# Fitting a nanobody to a bacterial four-helix bundle copper-binding protein

Glutamates, arginines and small hydrophobic side chains lie close together on this largely helical face of a bacterial four-helix bundle copper-binding protein. A binder has to cover the greasy spots without stripping water from charges that it cannot pair.

Target sequence: MVDAAGKTFSDEMARCIDECTRTHQVCLTASGHALRHGGAENTAHVIRVLSDCVEICQTAANFMLRGSPNHRQVCSVSARICREVAEECSVFDDEVMRQVVEVTTACAETCEAMAA

Starting nanobody: QVKLEESGGGSVQAGGSLRLSCAASGHTPGVIIMGWFRQVPGKEREGVARISTTGGTTWYADSVRDRFTISQDNAKNTVYLQMNSLKLEDTAIYYCTLLRNLRNGSKPVERVWGQGTQVTVSS

In silico complex, binder last:
């Protein structure tokens, strides 16, 4: 995959873009899952943190794809939100929520590396 | 391999208190949270409380908020659940759990469960 400057993305950045894109999709799916199976205050909070993750991960991927020099700051925020989502969703044991925890944990690691 | 050992369960009258302990042993890098779930026979296991190992932030299910307190030893391999003002509805098997980052792209996390300890609240 070639970046905006016509150079190959580094392996680290390419992985971070892929993980952010995957995490965006998984968290958006999980929001729909929570709406179908929830109905309490905890459900509203979970949907809010998932929505934050949906937005920030797509934004982080976009910044890296455009070659914005501000991608490091966006990735720093993405990592913090991914860590929060993993913790908040750890109290559920269904397959969808286990997937959320897995992808947000992996995404946080790649975003932390990119922000460093 | 990480293993969890629970203690402190038992029987108590409604309104009473119990303190559960859970110690993690073995190689335990990358722990994200430790916490407690409970299960009433015939029902799905539900989360009760968890604590983040890095920030010490806590979460409680609505049904136990203000009655239960989760805490951790500063050494970070043991968590406690102080259960006050116990109700008949708190009767369940309580499972300690831990979630850790494996730093492995194919399997990035592992969840570990204890054997469970019975808590019985009677009138």
């Amino acid at each position: 995959m070639v970046d905006a400057a016509g150079k190959t993305f580094s392996d680290e950045m390419a992985r971070c873009i892929d993980e952010c894109t995957r995490t965006h999709q998984v968290c958006l799916t999980a929001s729909g899952h929570a709406l179908r199976h929830g109905g309490a205050e905890n459900t509203a909070h979970v949907i809010r943190v998932l929505s934050d993750c949906v937005e920030i991960c797509q934004t982080a991927a976009n910044f890296m794809l455009r070659g914005s020099p501000n991608h490091r700051q966006v990735c720093s925020v993405s990592a913090r939100i991914c860590r929060e989502v993993a913790e908040e969703c750890s109290v559920f044991d269904d397959e969808v929520m286990r997937q959320v925890v897995e992808v947000t944990t992996a995404c946080a690691e790649t975003c932390e590396a990119m922000a460093a | 391999q990480v293993k969890l050992e629970e203690s402190g369960g038992g029987s108590v009258q409604a309104g009473g208190s119990l303190r559960l302990s859970c110690a993690a042993s073995g190689h335990t890098p990358g722990v994200i949270i430790m916490g407690w779930f409970r299960q009433v026979p015939g029902k799905e296991r539900e989360g009760v409380a968890r604590i983040s190992t890095t920030g010490g932030t806590t979460w409680y299910a609505d049904s136990v908020r203000d009655r239960f307190t989760i805490s951790q030893d500063n050494a970070k391999n043991t968590v406690y659940l102080q259960m006050n003002s116990l109700k008949l509805e708190d009767t369940a098997i309580y499972y300690c759990t831990l979630l850790r980052n494996l730093r492995n792209g194919s399997k990035p996390v592992e969840r570990v469960w204890g054997q469970g300890t019975q808590v019985t609240v009677s009138s």

All structures and shifts in binding described here come from computation, not experiment. Numbering runs sequentially along each chain, without an antibody scheme, and residues belong to the nanobody unless assigned to the target. Each round makes swaps in the baseline, the best design so far, within its binding loops (CDR1, CDR2 and CDR3).

## Round 1: R50K+P108V

Problem: Arg50 in CDR2 forms a salt bridge with target Glu88, hydrogen-bonds to the backbone of target Glu87 and rests against target Val91. Pro108 in CDR3 meets target Glu102. How do lysine and valine compare?

Solution: Computed binding goes down sharply, and the baseline stays. The variant cannot be placed reliably on the target. Lysine may lack arginine's reach and hydrogen-bonding geometry, though losing proline's rigidity could also matter.

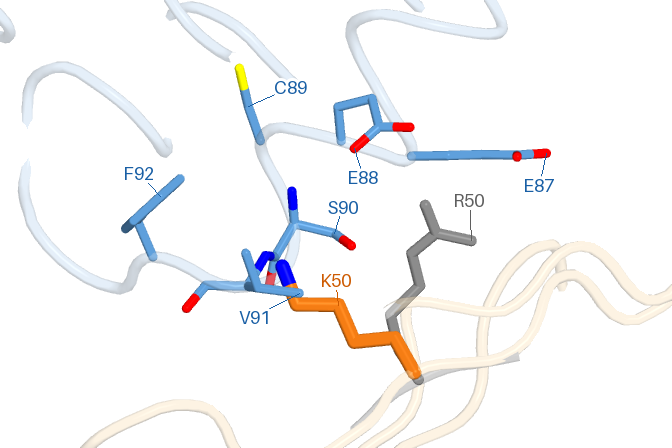
R50K laid onto the earlier pose near target Glu87, Glu88 and Val91, with the old side chain gray, the new one orange and target residues blue. Each close-up shows one of several predicted models, with close polar atoms joined by dashes; the text goes by what most predictions agree on, which may be fewer bonds.

## Round 2: R100L+N101D+R103K

Problem: In CDR3, Arg100 has no lasting contact, Asn101 touches target Thr105 and hydrogen-bonds to target Glu109, and Arg103 grazes that glutamate. What does a less positive loop do?

Solution: It outperforms in silico and becomes the baseline. Asp101 forms a salt bridge with target Arg83, Lys103 lies against target Glu109, and Leu100 stays unengaged. The new bridge may outweigh the like charges nearby, but no swap is isolated.

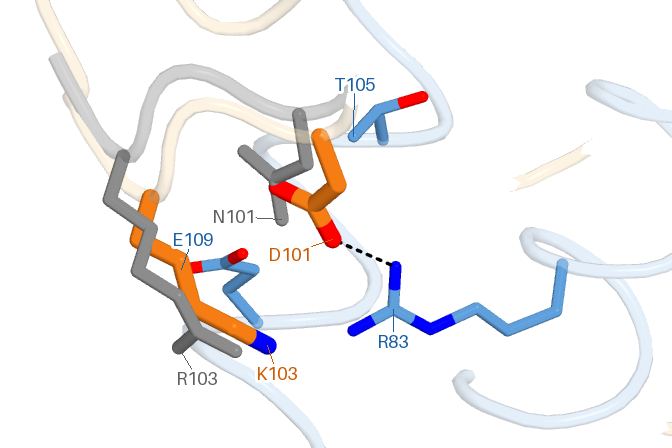
N101D and R103K with target Arg83, Thr105 and Glu109.

## Round 3: I33A+T53G

Problem: Ile33 in CDR1 leans on target Glu87 and Ser90, while Thr53 in CDR2 has no regular partner. What happens when both shrink?

Solution: The pair is predicted to boost binding and is carried forward. Ala33 only brushes target Ser90, and Gly53 target Glu87. Ser52 loses its hydrogen bond to that glutamate, but Ile32 now meets target Ala86 and Glu87, and Leu99 reaches target Ser90. Less bulk may let these neighbors settle closer.

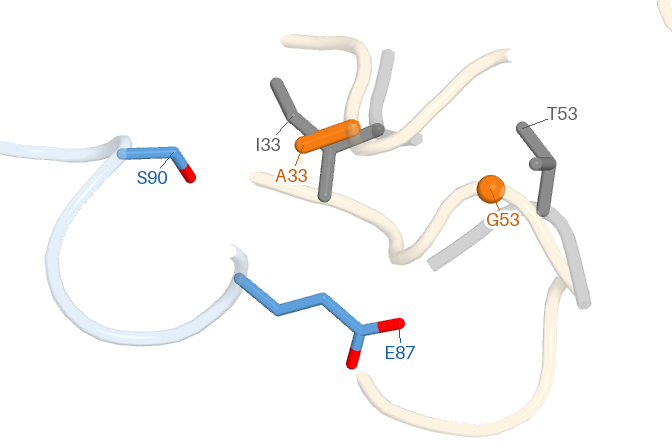
I33A and T53G with target Glu87 and Ser90.

## Round 4: I32F+K103P

Problem: Ile32 in CDR1 covers target Ala86 and Glu87, and Lys103 in CDR3 contacts target Glu109. What do an aromatic ring and a proline bring?

Solution: This is expected to be a much weaker binder. Phe32 adds contacts with target Ser90 and Val101, while Pro103 hardly reaches target Glu109. The pose shifts, and framework Phe37 leaves the target loop from Val91 to Asp93, which may cost more than the new contacts repay.

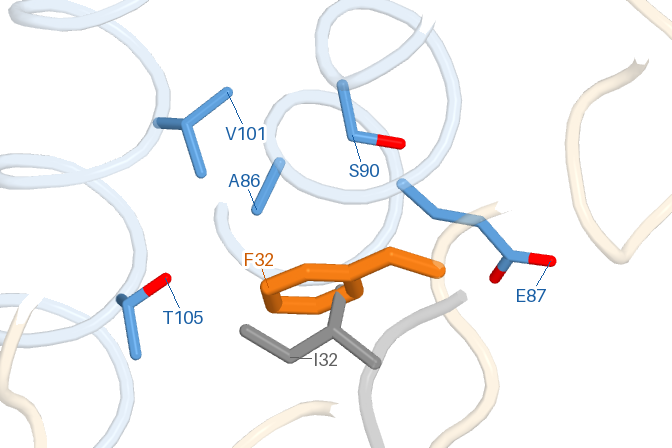
I32F with target Ala86, Glu87, Ser90 and Val101.

## Round 5: T57S+L100K

Problem: Thr57 in CDR2 skims target Glu87, and Leu100 in CDR3 has no stable contact. Does removing a methyl from one and charging the other matter?

Solution: Computed binding is essentially unchanged, so the baseline stays. Ser57 still skims the glutamate and Lys100 finds no partner, although Leu99 loses target Ser90. Both swapped positions seem peripheral.

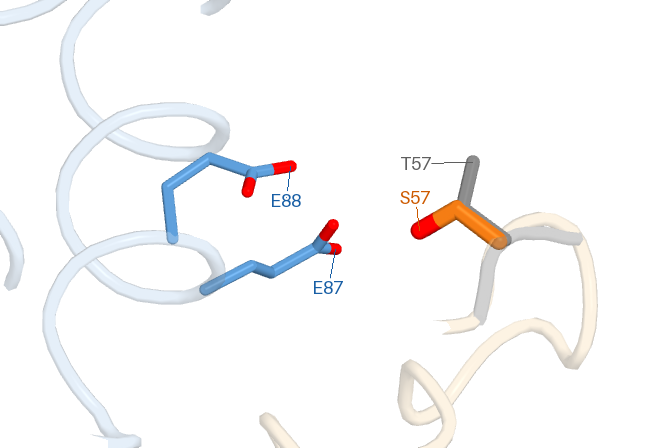
T57S with target Glu87 and Glu88.

## Round 6: G105P+E110A

Problem: Neither Gly105 nor Glu110 in CDR3 consistently touches the target. What follows from stiffening the first and neutralizing the second?

Solution: The variant underperforms heavily in silico and is dropped. Neither new residue engages the target, so contacts do not explain the loss.

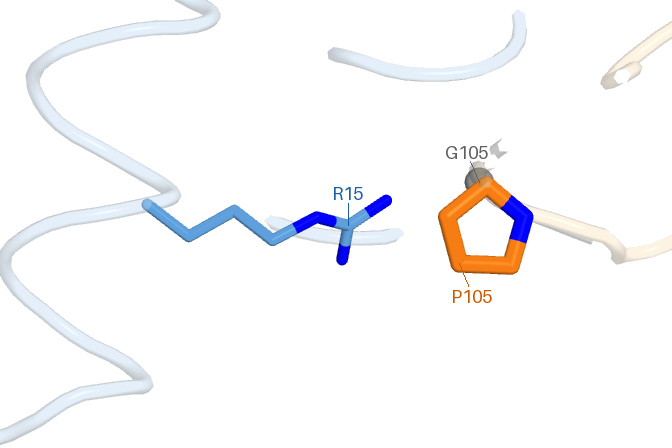
G105P with target Arg15.

## Round 7: I32K+R50S

Problem: Ile32 in CDR1 sits against target Ala86 and Glu87, and Arg50 in CDR2 pairs with target Glu88. What if position 32 gains a positive charge as position 50 loses one?

Solution: The swaps are predicted to diminish binding greatly, and no dependable pose emerges. Giving up both a hydrophobic contact and a salt bridge is a plausible cause.

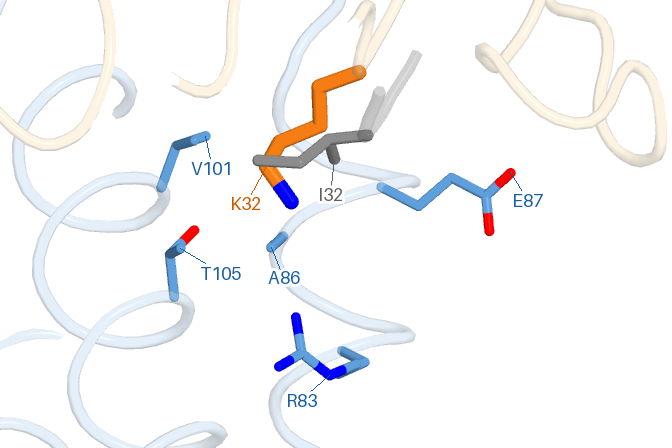
I32K with target Arg83, Ala86 and Glu87.

## Round 8: T57N+L99H+V109A

Problem: Thr57 in CDR2 grazes target Glu87. In CDR3, Leu99 contacts target Ser90 and Val101, while Val109 spans target Val101, Glu102 and Thr105. How do more polar or smaller replacements fare?

Solution: Computed binding goes down. Asn57 and His99 keep the old contacts, but Ala109 retains only target Glu102. Thinner hydrophobic cover over target Val101 may be responsible, despite a new salt bridge from Arg111 to target Asp93.

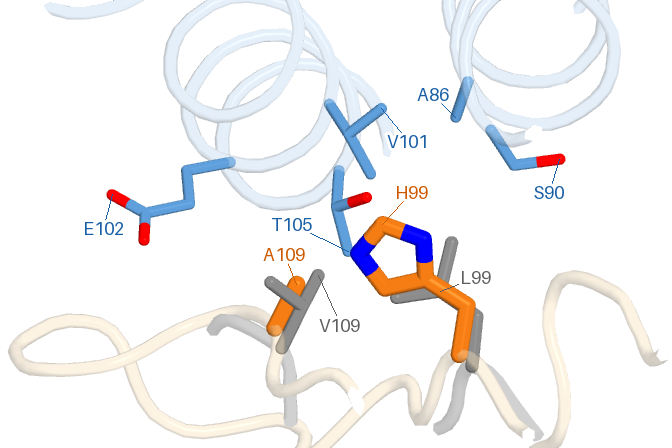
V109A and L99H with target Ser90, Val101, Glu102 and Thr105.

## Round 9: I32L+A33D+L99T

Problem: In CDR1, Ile32 meets target Ala86 and Glu87, and Ala33 brushes target Ser90. Leu99 in CDR3 touches target Ser90 and Val101. What comes of an isomer, an acid and a shorter polar residue?

Solution: A far weaker binder is expected, and its placement is uncertain. Asp33 might repel target Glu87, and Thr99 offers less hydrophobic surface, but the three effects cannot be separated.

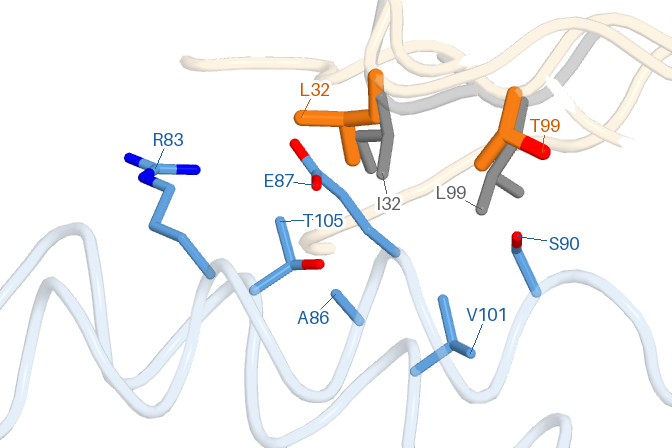
I32L and L99T laid onto the earlier pose, with target Ala86, Glu87, Ser90 and Val101.

## Round 10: R50G+S52G+P108A

Problem: In CDR2, Arg50 engages target Glu87, Glu88 and Val91, and Ser52 just reaches target Glu87. Pro108 in CDR3 rests on target Glu102 and Ala106. What does trimming all three do?

Solution: Computed binding goes down steeply. Gly50 merely grazes target Val91, Gly52 stays near target Glu87, and Ala108 loses target Ala106. New backbone hydrogen bonds from Ala108 and Val109 to target Glu102 apparently cannot offset the lost salt bridge and packing.

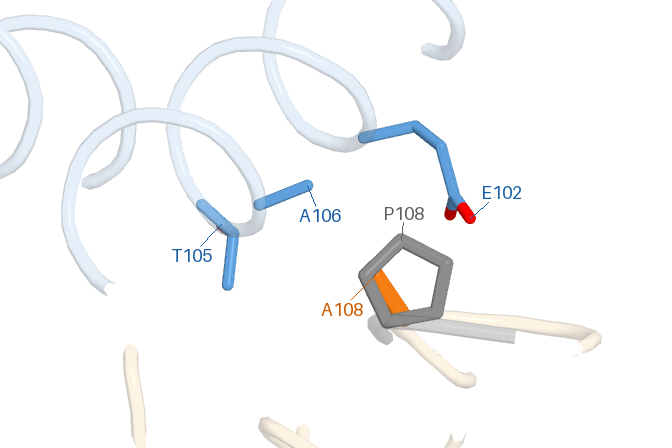
P108A with target Glu102, Thr105 and Ala106.

## Round 11: R50P+G53S+R111S

Problem: In CDR2, Arg50 bridges to target Glu88 and Gly53 skims target Glu87. Arg111 in CDR3 hydrogen-bonds to the backbone of target Ser90. How do a proline and two serines perform?

Solution: They underperform by a wide margin in silico, leaving no trustworthy pose. Both arginines' hydrogen bonds are probably missed, and proline could distort the strand leading into the CDR2 loop.

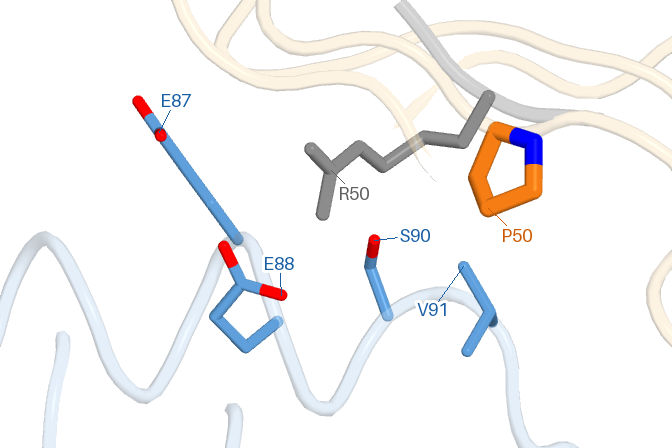
R50P laid onto the earlier pose, with target Glu87, Glu88, Ser90 and Val91.

## Round 12: G30N+K103G+G105P

Problem: Gly30 in CDR1 and Gly105 in CDR3 lack regular partners, while Lys103 in CDR3 lies against target Glu109. What happens when flexibility is redistributed this way?

Solution: The combination is predicted to diminish binding. The nanobody adopts a different pose, with none of the new residues in lasting contact. Losing the lysine or reshaping CDR3 could account for it.

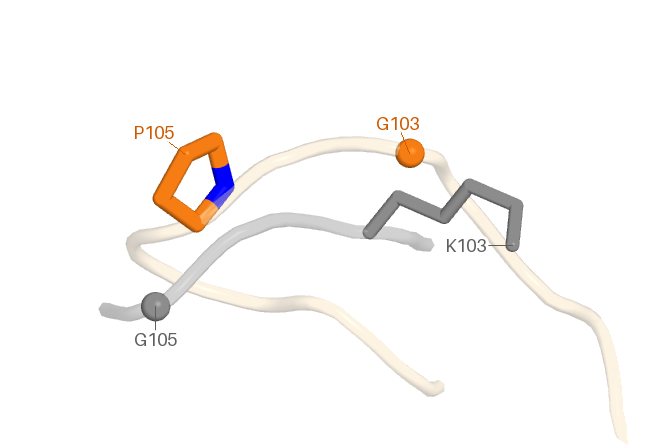
K103G and G105P, with the old binder laid onto the new pose and no target residue close enough to draw.

## Round 13: A33Q+G105S

Problem: Ala33 in CDR1 lightly touches target Ser90, and Gly105 in CDR3 is unengaged. What do larger, polar side chains do here?

Solution: The result is expected to be a much weaker binder. Gln33 hydrogen-bonds to the backbone of target Ser90 and Ser105 meets target Ala106, but the pose shifts. As in round 4, Arg50 pairs with target Asp93 and Phe37 leaves the target loop, suggesting that extra CDR1 bulk displaces the framework.

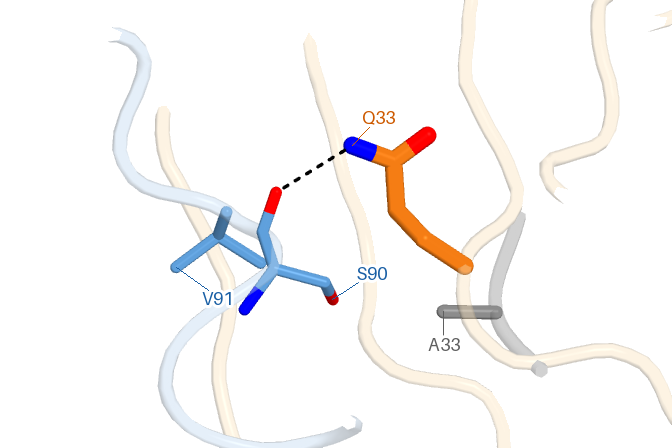
A33Q with target Ser90 and Val91.

## Round 14: R50F+T57S

Problem: In CDR2, Arg50 combines polar bonds to target Glu87 and Glu88 with packing against target Val91, while Thr57 brushes target Glu87. How do phenylalanine and serine compare?

Solution: The variant underperforms in silico. Phe50 keeps only target Val91, and Ser57 loses its light contact. Since T57S was tolerated in round 5, the missing arginine bonds are the likelier cause.

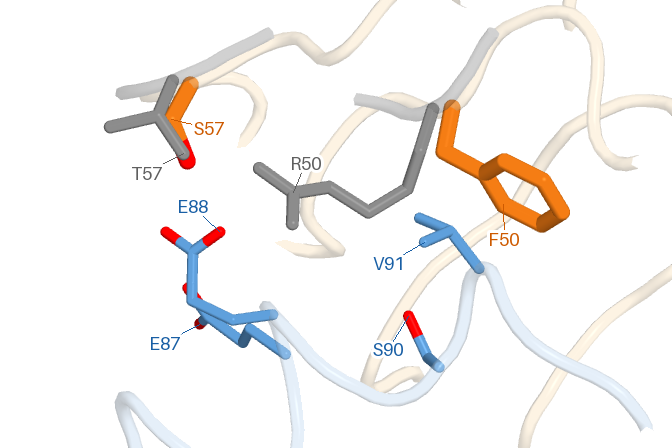
R50F and T57S with target Glu87, Glu88 and Val91.

## Round 15: G30N+A33V

Problem: In CDR1, Gly30 has no lasting contact and Ala33 grazes target Ser90. What follows from modestly enlarging both?

Solution: Predicted binding holds about level, and the baseline stays. Asn30 finds no partner. Val33 gains packing against target Glu87 and Ser90, while Ile32 loses its contacts and Leu99 leaves target Ser90, so gains and losses may cancel.

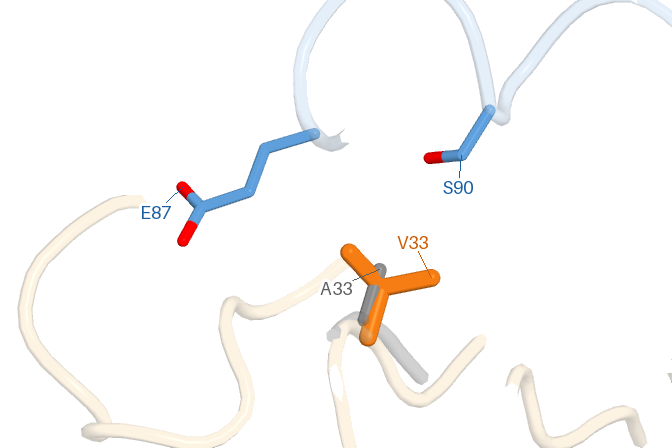
A33V with target Glu87 and Ser90.

## Round 16: T28I+G105P

Problem: Thr28 in CDR1 and Gly105 in CDR3 both lack consistent target contacts. What do isoleucine and proline change?

Solution: The variant roughly ties in silico and is not kept. Ile28 remains unengaged, and Pro105 just brushes target Arg15. Proline seems tolerable here, which casts suspicion on E110A, or that particular pairing, in round 6.

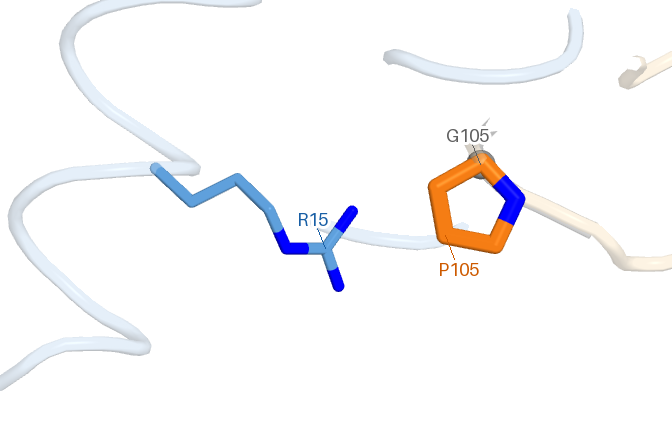
G105P with target Arg15.

## Round 17: T54R+G105P

Problem: Thr54 in CDR2, like Gly105 in CDR3, has no regular target partner. What happens when the proline comes with a long, positive side chain?

Solution: Computed binding goes up, making this the baseline. Arg54 lies along target Arg83 and Glu87 and forms a salt bridge with the glutamate, while Pro105 again only brushes target Arg15. Given round 16, the new bridge is the likelier explanation, though T54R is never tested alone.

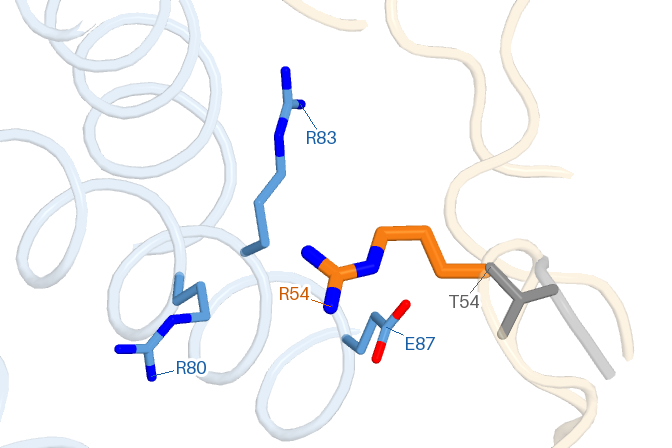
T54R with target Arg80, Arg83 and Glu87.

## The resulting design

The best design carries I33A+T53G+T54R+R100L+N101D+R103K+G105P, from rounds 2, 3 and 17, and is expected to be a far stronger binder than the starting nanobody.

Final sequence: QVKLEESGGGSVQAGGSLRLSCAASGHTPGVIAMGWFRQVPGKEREGVARISGRGGTTWYADSVRDRFTISQDNAKNTVYLQMNSLKLEDTAIYYCTLLLDLKNPSKPVERVWGQGTQVTVSS

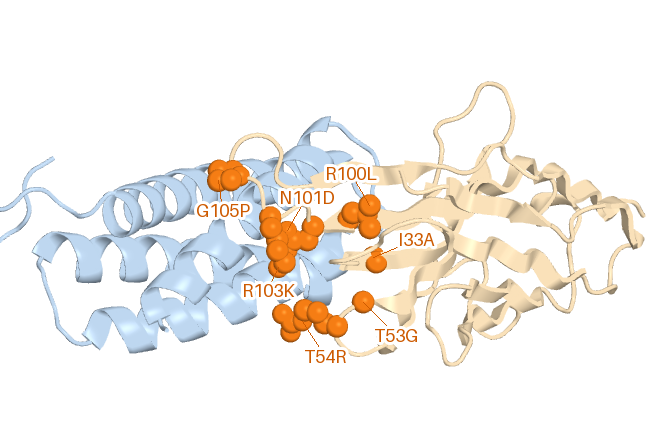
The whole final complex, with the target pale blue, the binder pale orange and side chains that differ from the start as orange spheres.

## What this target wants

The predictions favor charges matched to individual partners: Arg50 with target Glu88, Arg54 with target Glu87, Asp101 with target Arg83, Lys103 with target Glu109, and framework Arg45 with target Asp93. Arg50 and Arg111 also hydrogen-bond to the target backbone. Every variant lacking Arg50 underperforms in silico, although each carries other swaps.

Between the charges, the predictions favor hydrophobic cover. Ile32, Leu99, Pro108 and Val109 lie on the target's helices, while aromatic Phe37, Trp59 and Trp113 meet its loop from Val91 to Asp93. Position 33 suits a small nonpolar residue, alanine or valine.

The computed results argue against replacing Arg50, putting bulky or charged residues at positions 32 and 33, or thinning the hydrophobic side chains at 99 and 109. They also suggest caution with Glu110, despite its lack of target contacts, and with any new contact that comes at the cost of Phe37's hold on the target loop.